Scientist: This site on a barstar family protein from Variovorax paradoxus mixes acidic side chains with rings and prolines, across helices and loops. An 81-residue minibinder has to satisfy both charged and nonpolar surfaces.

The target is: MQANKMNMSEGVLIARKDDIQEVCEEKAKRGWKVFDMPSGISNKLEFFDAVRAVLPLDPPLHTDGENWDALNDSLWAGLHSLRIPGSIIVWRESDSLKNDFSSDFENALGVFNSIANTISDPKYGGGFSSHLIVFLVEN

The starting binder is: SSSAEERRAVLKSLENIIYSIIFRLRKYIQEASKPAEEALAAEPTPEARAEKEEVDAISAPLIEIIESLREILRVLYKLRQ

This is the structural model for those sequences.
């Protein structure tokens, strides 16, 4: 099933590379911004290094600790401050962060879902609404 | 350790507490709002609208508190630099 702009939902989605490219091109025409996460992130420190390098954070995150609540707030504010209709985060090989001994992958997805669920509601953003889609690249 | 390191550790601890409060407030607002929003989306009755308005009225001051906490975080970030 090819996605179309009426059927794409907000939040974290698993999708093939070709489908992601099509959506990214369409959304870019509408003023959305696309952020590419590095592939092969395999631990919490690498994930936070990647988000510091790639994603808009307001305020920036200190390098002396990896705090999921801080990321949730800083990324929300960073994305909102762009004042654009929406953002797409593309994350290849995201399952490299999965680990039976930690909840880091679940925490990362929880942050992304929490932001996607609130950033589009103008009551949280002072009347401005933005959207977030996070693509976990299949294969 | 130096007294500057001790002050930064206290500031970091305060930042972590404030981030946790913000997260808990957002989670509460989301969980309180979701049933009312779903009911209104499913059937926009006067009763569903009234419930949504009541939840929004409770949520508004909590959102103001979140904004104030974010201002405190900005100050703490600069002090810890």
């Amino acid at each position: 099933m090819q996605a179309n702009k009426m059927n794409m939902s907000e939040g974290v989605l698993i999708a093939r590379k070709d489908d992601i490219q099509e959506v990214c091109e369409e959304k870019a025409k509408r003023g959305w911004k696309v952020f590419d996460m590095p592939s092969g992130i395999s631990n919490k420190l690498e994930f936070f290094d990647a988000v510091r390098a790639v994603l808009p954070l307001d305020p920036p995150l200190h390098t002396d600790g990896e705090n999921w609540d801080a990321l949730n707030d800083s990324l929300w504010a960073g994305l909102h401050s762009l004042r654009i209709p929406g953002s797409i985060i593309v994350w290849r090989e995201s399952d490299s962060l999965k680990n039976d001994f930690s909840s880091d992958f679940e925490n990362a997805l929880g942050v992304f879902n929490s932001i996607a669920n609130t950033i589009s509601d103008p009551k949280y953003g002072g009347g401005f609404s933005s959207h977030l889609i996070v693509f976990l690249v299949e294969n | 350790s130096s007294s500057a390191e001790e002050r930064r550790a206290v500031l970091k601890s305060l930042e972590n507490i404030i981030y946790s409060i913000i997260f808990r407030l957002r989670k509460y607002i989301q969980e309180a709002s979701k049933p009312a929003e779903e009911a209104l989306a499913a059937e926009p009755t006067p009763e569903a609208r009234a419930e949504k308005e009541e939840v929004d009225a409770i949520s508004a001051p909590l959102i103001e508190i979140i904004e104030s906490l974010r201002e405190i975080l900005r100050v703490l970030y600069k002090l810890r630099q």

Colleague: All the structures and effects here are computed, not measured. Each mutant is compared with the template, the best design so far.

Scientist: Is Ser20→Pro in the binder likely to strengthen predicted binding?

Colleague: No, it is probably neutral, and the template stays. Either residue only grazes target Asp69. Binder Phe23 stops packing on that aspartate, at no apparent cost.

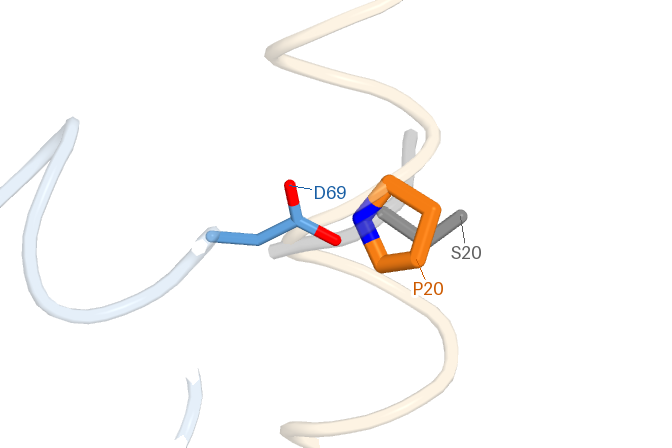
Ser20→Pro beside target Asp69, with the old side chain gray, the new one orange and target residues blue. These views use one predicted model apiece and draw its polar contacts as dashes; the discussion ignores those that don't recur across predictions.

Scientist: Would ordering Arg70→Glu with Arg80→Met give me a better binder?

Colleague: No, a worse one is predicted, with no reliable placement on the target. In the binder's second helix, Arg70 forms a salt bridge with target Asp73 and a hydrogen bond to Asp58's backbone, while Arg80 engages target His62 and Asp64. Glutamate facing aspartates plausibly repels, though neither mutation is isolated.

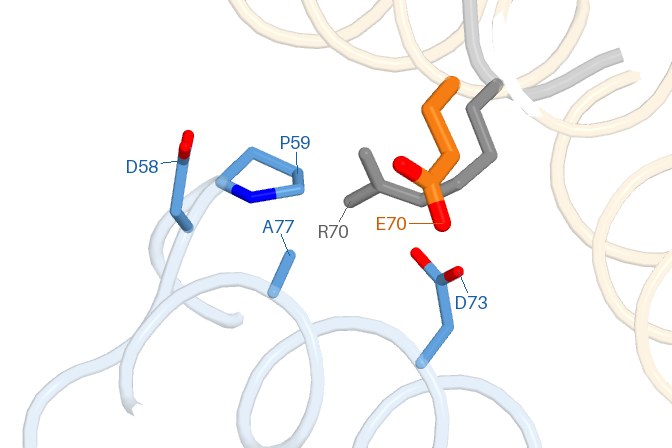
Arg70→Glu with target Asp58, Pro59, Asp73 and Ala77.

Scientist: Are Tyr19→Lys, Ile22→Met, Glu37→Asp and Arg80→Leu together expected to make the binder stickier?

Colleague: No, likely far less sticky. In the template's first helix, Tyr19 lies against target Asp69, Ala70 and Asp73, Ile22 brushes Asp73, and Glu37 pairs with target Lys123. Losing the broad ring may matter, but the mutant's position is too uncertain to tell.

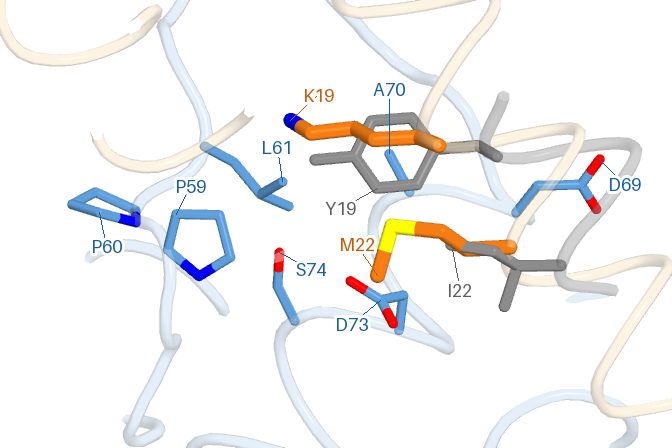
Tyr19→Lys and Ile22→Met with target residues including Asp69, Ala70 and Asp73.

Scientist: Does Lys12→Ile improve predicted binding, or is it a liability?

Colleague: It's a predicted liability in this template. Lys12, on the first helix, rests on target Asp64 and hydrogen-bonds to its backbone. Isoleucine's side chain cannot donate that bond, which may be why no dependable pose emerges.

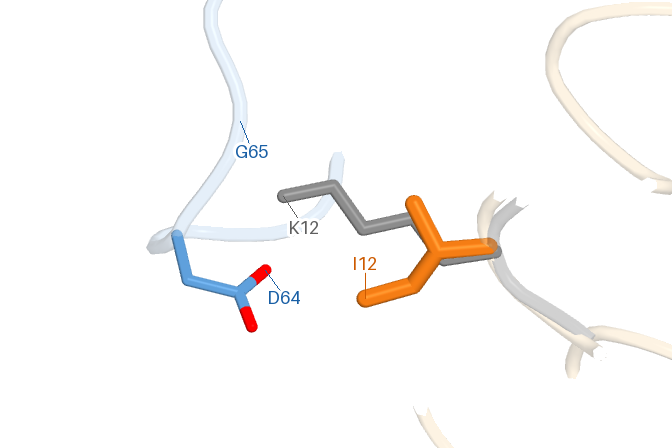
Lys12→Ile near target Asp64 and Gly65.

Scientist: Is a mutant with Tyr19→Lys, Leu73→Trp, Arg74→Asp and Arg80→Ile predicted to bind more weakly than the template, or more strongly?

Colleague: Much more weakly, most likely, and its docking is unresolved. It gives up the Tyr19 ring and Arg80's salt bridge. It also adds bulk at binder position 73, which skims target Asp73, and an acid at 74, near target Asp58. Any of these could contribute.

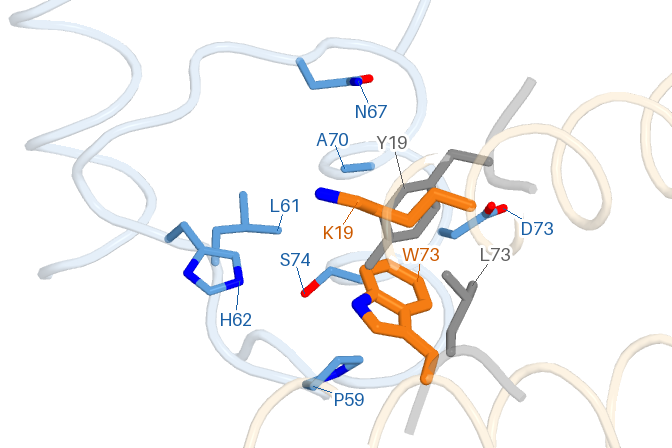
Tyr19→Lys and Leu73→Trp with target residues including Pro59, Ala70 and Asp73.

Scientist: If the template acquires Arg80→Ser, which way does predicted binding move?

Colleague: Upward, most likely, and this becomes the template. Serine gives up the salt bridge to target Asp64 and hardly reaches His62. However, binder Glu15 gains a hydrogen bond to His62, Tyr19 gains one to target Ser74, and Ile22 packs on target Asp73. Lys12 trades its old grip on Asp64 for a salt bridge there and contact with His62. I infer that the smaller residue lets the first helix settle better.

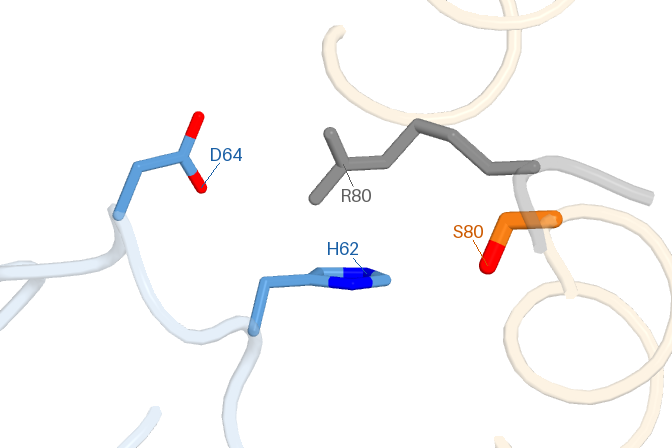
Arg80→Ser beside target His62 and Asp64.

Scientist: Is Glu15→Ala likely to strengthen predicted binding?

Colleague: No, it probably weakens it greatly. Glu15 both packs against and hydrogen-bonds to target His62, whereas alanine makes no lasting contact. Binder Tyr19's bond to target Ser74 goes too. Position 15 seems to need enough length to reach the histidine.

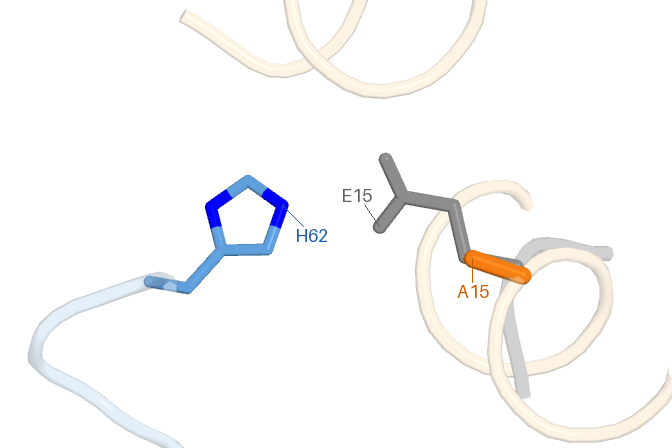
Glu15→Ala beside target His62.

Scientist: Would ordering Ser20→Val with Ile29→Glu get me a better binder?

Colleague: No, a worse one, by prediction. Like isoleucine, Glu29 packs on target Tyr124, and it adds a hydrogen bond there and a salt bridge to Lys123. But Val20 loses its faint touch on target Asp69, binder Ile22 and Phe23 lose their packing, and Tyr19 loses its bond to target Ser74. The new polar contacts apparently don't cover the losses along the helix.

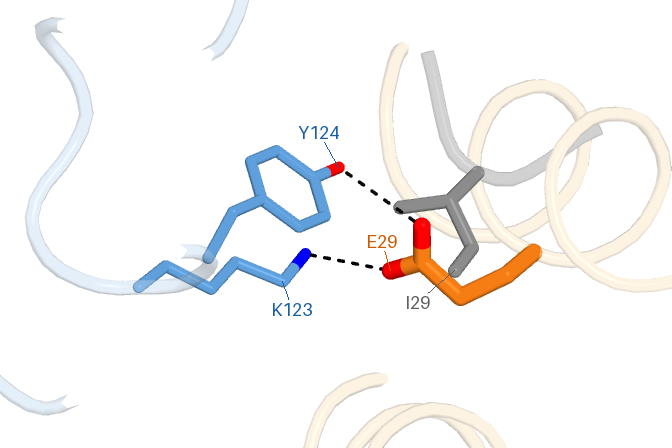
Ile29→Glu with target Lys123 and Tyr124.

Scientist: Are Phe23→Trp, Gln30→Asn, Glu37→Pro and Arg70→Asn expected to make it stickier?

Colleague: No, likely much less sticky, with no trustworthy pose. In this template Arg70 pairs with target Asp73 and lies on Trp76, and asparagine has neither its charge nor its reach. Proline forfeits Glu37's pairing with target Lys123 and may disturb the helix. The changes facing target Asp69 and Tyr124, at 23 and 30, could also contribute.

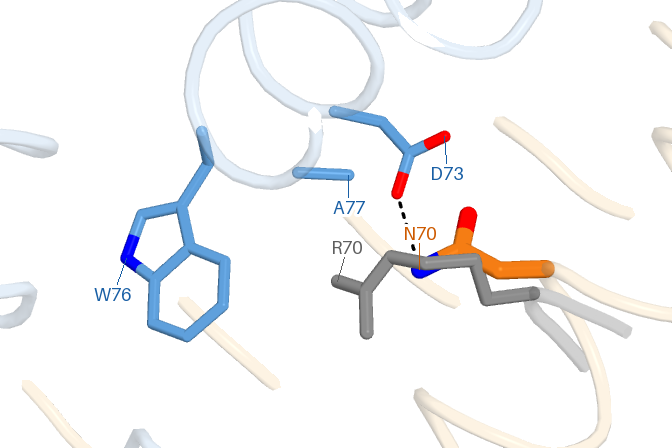
Arg70→Asn with target Asp73, Trp76 and Ala77.

Scientist: Do Asn16→Val, Tyr19→Glu, Arg26→Lys and Arg70→Lys improve predicted binding, or are they a liability?

Colleague: They're a large predicted liability, and the binder cannot be placed with confidence. Valine cannot make Asn16's hydrogen bond to target Asn67, and Glu19 would bring an acid toward target Asp69 and Asp73. Both arginines pair with Asp73, and lysines keep their charge but change the geometry. The effects can't be separated.

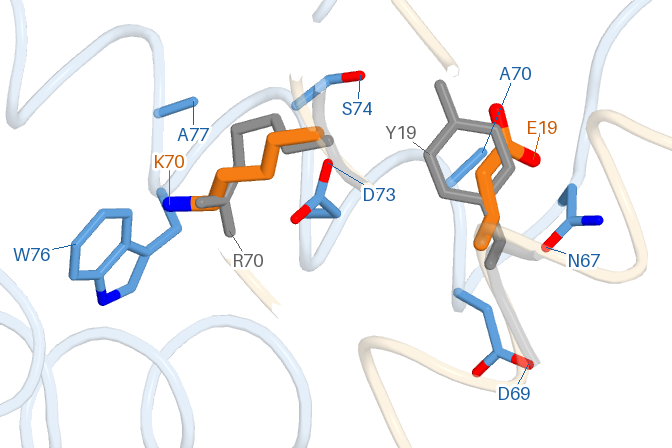
Tyr19→Glu and Arg70→Lys, laid onto the template's pose, with target residues including Asp69, Asp73 and Trp76.

Scientist: Is the mutant with Lys78→Arg and Ser80→Arg predicted to bind more weakly or more strongly?

Colleague: More weakly, most likely. Position 78 stays clear of the target. Arg80 recovers its contacts with target His62 and Asp64, and Lys12 resumes its old grip. Yet Tyr19's bond to target Ser74 disappears, as does binder Ile63's packing on target Tyr124. That fits the idea that arginine here costs contacts elsewhere.

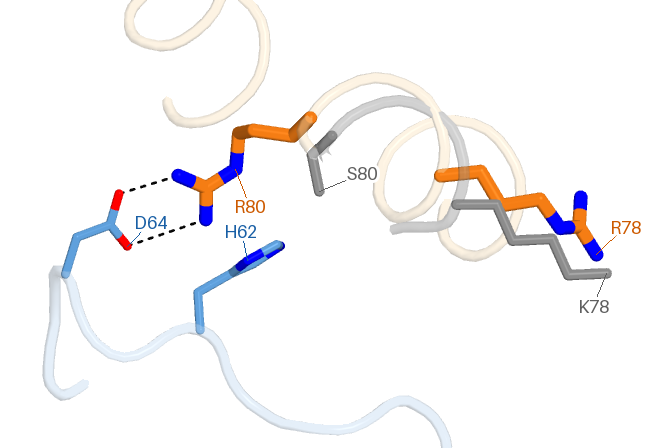
Ser80→Arg and Lys78→Arg, with target His62 and Asp64.

Scientist: If the template takes on Ala9→Glu and Ser80→Arg, where does predicted binding go?

Colleague: Sharply downward, most likely. Arg80 again engages target His62 and Asp64, while binder Glu15, Tyr19 and Ile22 lose what they gain with Ser80. Neither residue at 9 has a steady contact, so the contacts don't fully explain the size of the drop.

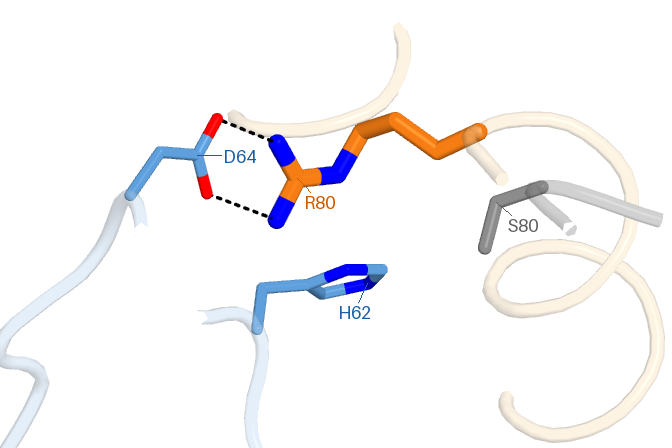
Ser80→Arg next to target His62 and Asp64.

Scientist: Are Tyr19→Arg, Arg26→Leu, Ile29→Leu and Glu37→Ile likely to strengthen predicted binding?

Colleague: No, they probably weaken it. Arg19 contacts target Pro59 and Ala70 and keeps the Ser74 bond, but lacks the ring's packing on Asp69 and Asp73. Both leucines rest on target Tyr124. The salt bridges from 26 to target Asp73 and from 37 to Lys123 vanish, and the added nonpolar contact seemingly doesn't compensate.

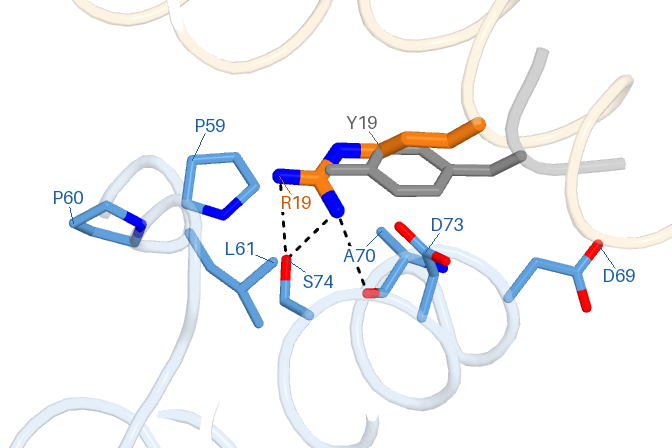
Tyr19→Arg with target residues including Pro59, Ala70 and Ser74.

Scientist: Would ordering Phe23→Trp with Ile29→Leu give me a better binder?

Colleague: No, a far worse one is expected, with no convincing pose. Phe23 sits on target Asp69 and Ile29 on Tyr124. Leu29 can reach that tyrosine in the previous mutant, whereas both Trp23 mutants lose their placement. I suspect the larger ring fits poorly, though it never appears alone.

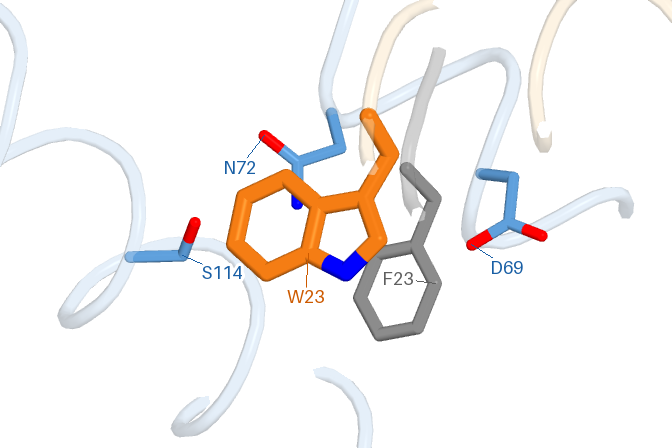
Phe23→Trp with target Asp69, Asn72 and Ser114.

Scientist: Are Lys12→Arg, Ile63→Ala, Arg70→Asn and Arg74→Phe expected to make the binder stickier?

Colleague: No, likely far less sticky, and the pose is uncertain. Arg12 keeps a positive charge for target Asp64, but Arg70 and Arg74 surrender their salt bridges to target Asp73 and Asp58. Alanine also trims the side chain that covers target Lys123 and Tyr124. Stripping so much from the second helix is a plausible cause.

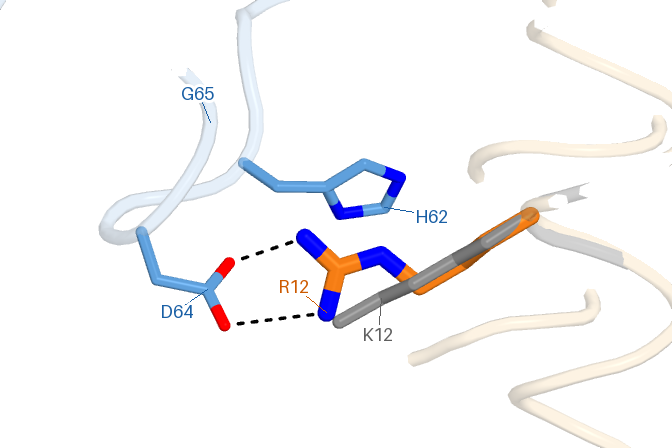
Lys12→Arg with target His62, Asp64 and Gly65.

Scientist: Do Gln30→Val and Glu71→Ala improve predicted binding, or are they a liability?

Colleague: They improve it greatly in the prediction, giving a new template. Gln30 only skims target Tyr124, while valine packs against it. Binder Arg26 gains contact with target Thr118, and Arg74 with Pro59. A compact nonpolar group plausibly suits the tyrosine ring. Position 71 makes no steady contact, but removing an acid could help against this acidic site, so the credit stays with the pair.

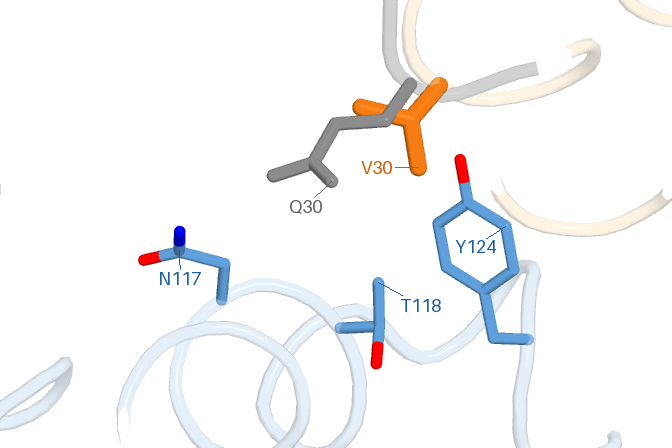
Gln30→Val with target Asn117, Thr118 and Tyr124.

Scientist: Is the mutant with Lys12→Ile, Glu15→Met, Ala32→Gln and Ser59→Thr predicted to bind more weakly or more strongly?

Colleague: More strongly, most likely, and all four enter the template. Ile12 and Met15 pack on target His62, giving up Lys12's salt bridge to Asp64 and Glu15's hydrogen bond. Binder Arg8 and Ser80 take over those roles. Thr59 turns a light touch on target Lys123 into a hydrogen bond, and Gln32 stays out of contact. Arg70 gains packing on target Asp73, while Arg74 leaves Pro59. Lys12→Ile is unfavorable alone in the starting design, so its value apparently depends on its surroundings.

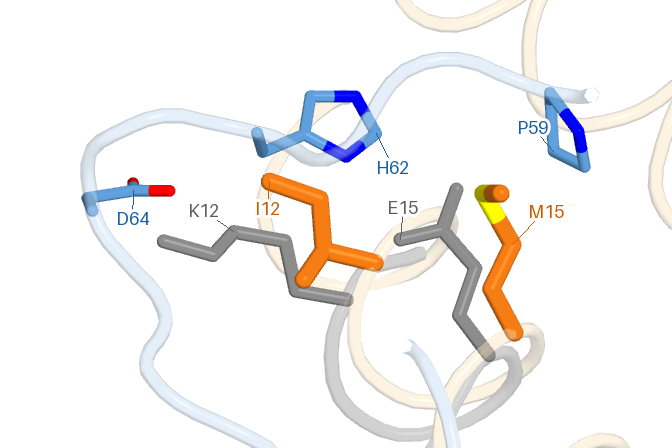
Lys12→Ile and Glu15→Met with target Pro59, His62 and Asp64.

Scientist: If the template acquires Ile12→Leu and Ser33→Asn, which way does predicted binding move?

Colleague: Downward, most likely. Leu12 still rests on target His62, and Asn33 still hydrogen-bonds to target Lys123. However, binder Met15 comes off His62, Val30 comes off Tyr124, and Thr59 loses its bond to Lys123. These modest shape changes may displace their neighbors.

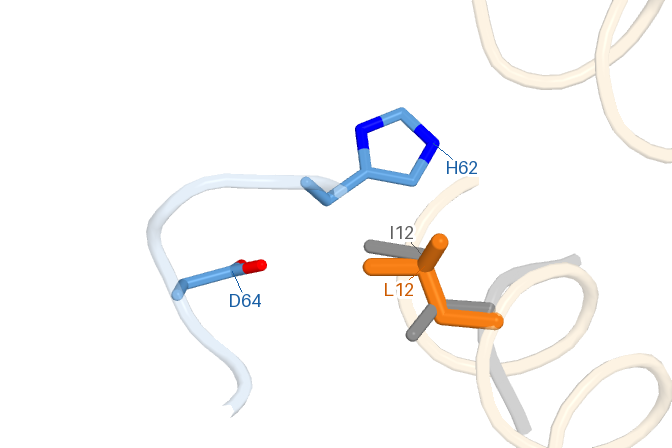
Ile12→Leu beside target His62 and Asp64.

Scientist: Which design comes out best overall?

Colleague: The one carrying Lys12→Ile, Glu15→Met, Gln30→Val, Ala32→Gln, Ser59→Thr, Glu71→Ala and Arg80→Ser. It is predicted to bind far better than the start, with a confidently modelled interface.

Its sequence is: SSSAEERRAVLISLMNIIYSIIFRLRKYIVEQSKPAEEALAAEPTPEARAEKEEVDAITAPLIEIIESLRAILRVLYKLSQ

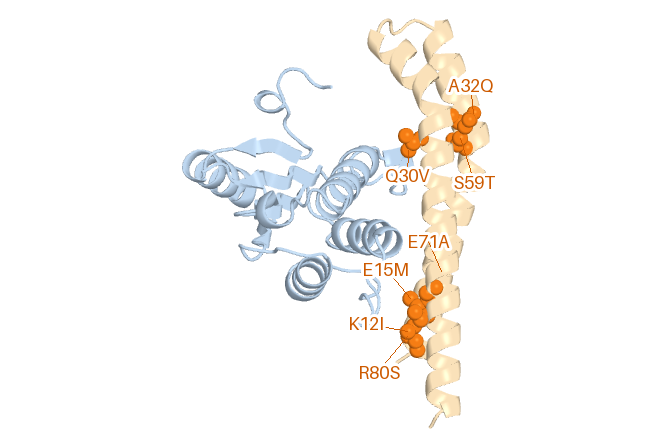
The final complex, with the target pale blue, the binder pale orange and side chains that differ from the start as orange spheres.

Scientist: So what does this target want from a binder?

Colleague: The predictions favor nonpolar packing at both ends of the site and positive charge facing its aspartates. Around target His62, that means binder Ile12, a long side chain such as Met15, Tyr77 and a small Ser80. In the middle, Tyr19, Ile22 and Phe23 cover the target helix bearing Asp69 and Asp73, and Asn16 bonds to target Asn67. Binder Arg8, Arg70 and Arg74 pair with target Asp64, Asp73 and Asp58, respectively. At the far end, binder Ile29 and Val30 pack on target Tyr124, while Ser33, Asp56, Thr59 and Ile63 surround target Lys123.

The predictions argue most clearly against alanine at 15 and arginine at 80. With less certainty, because those mutations come in groups, they disfavor tryptophan at 23, replacing Tyr19 or Arg70, and putting acids opposite the target's aspartates. They also caution against accepting a new salt bridge when it comes with lost contacts elsewhere.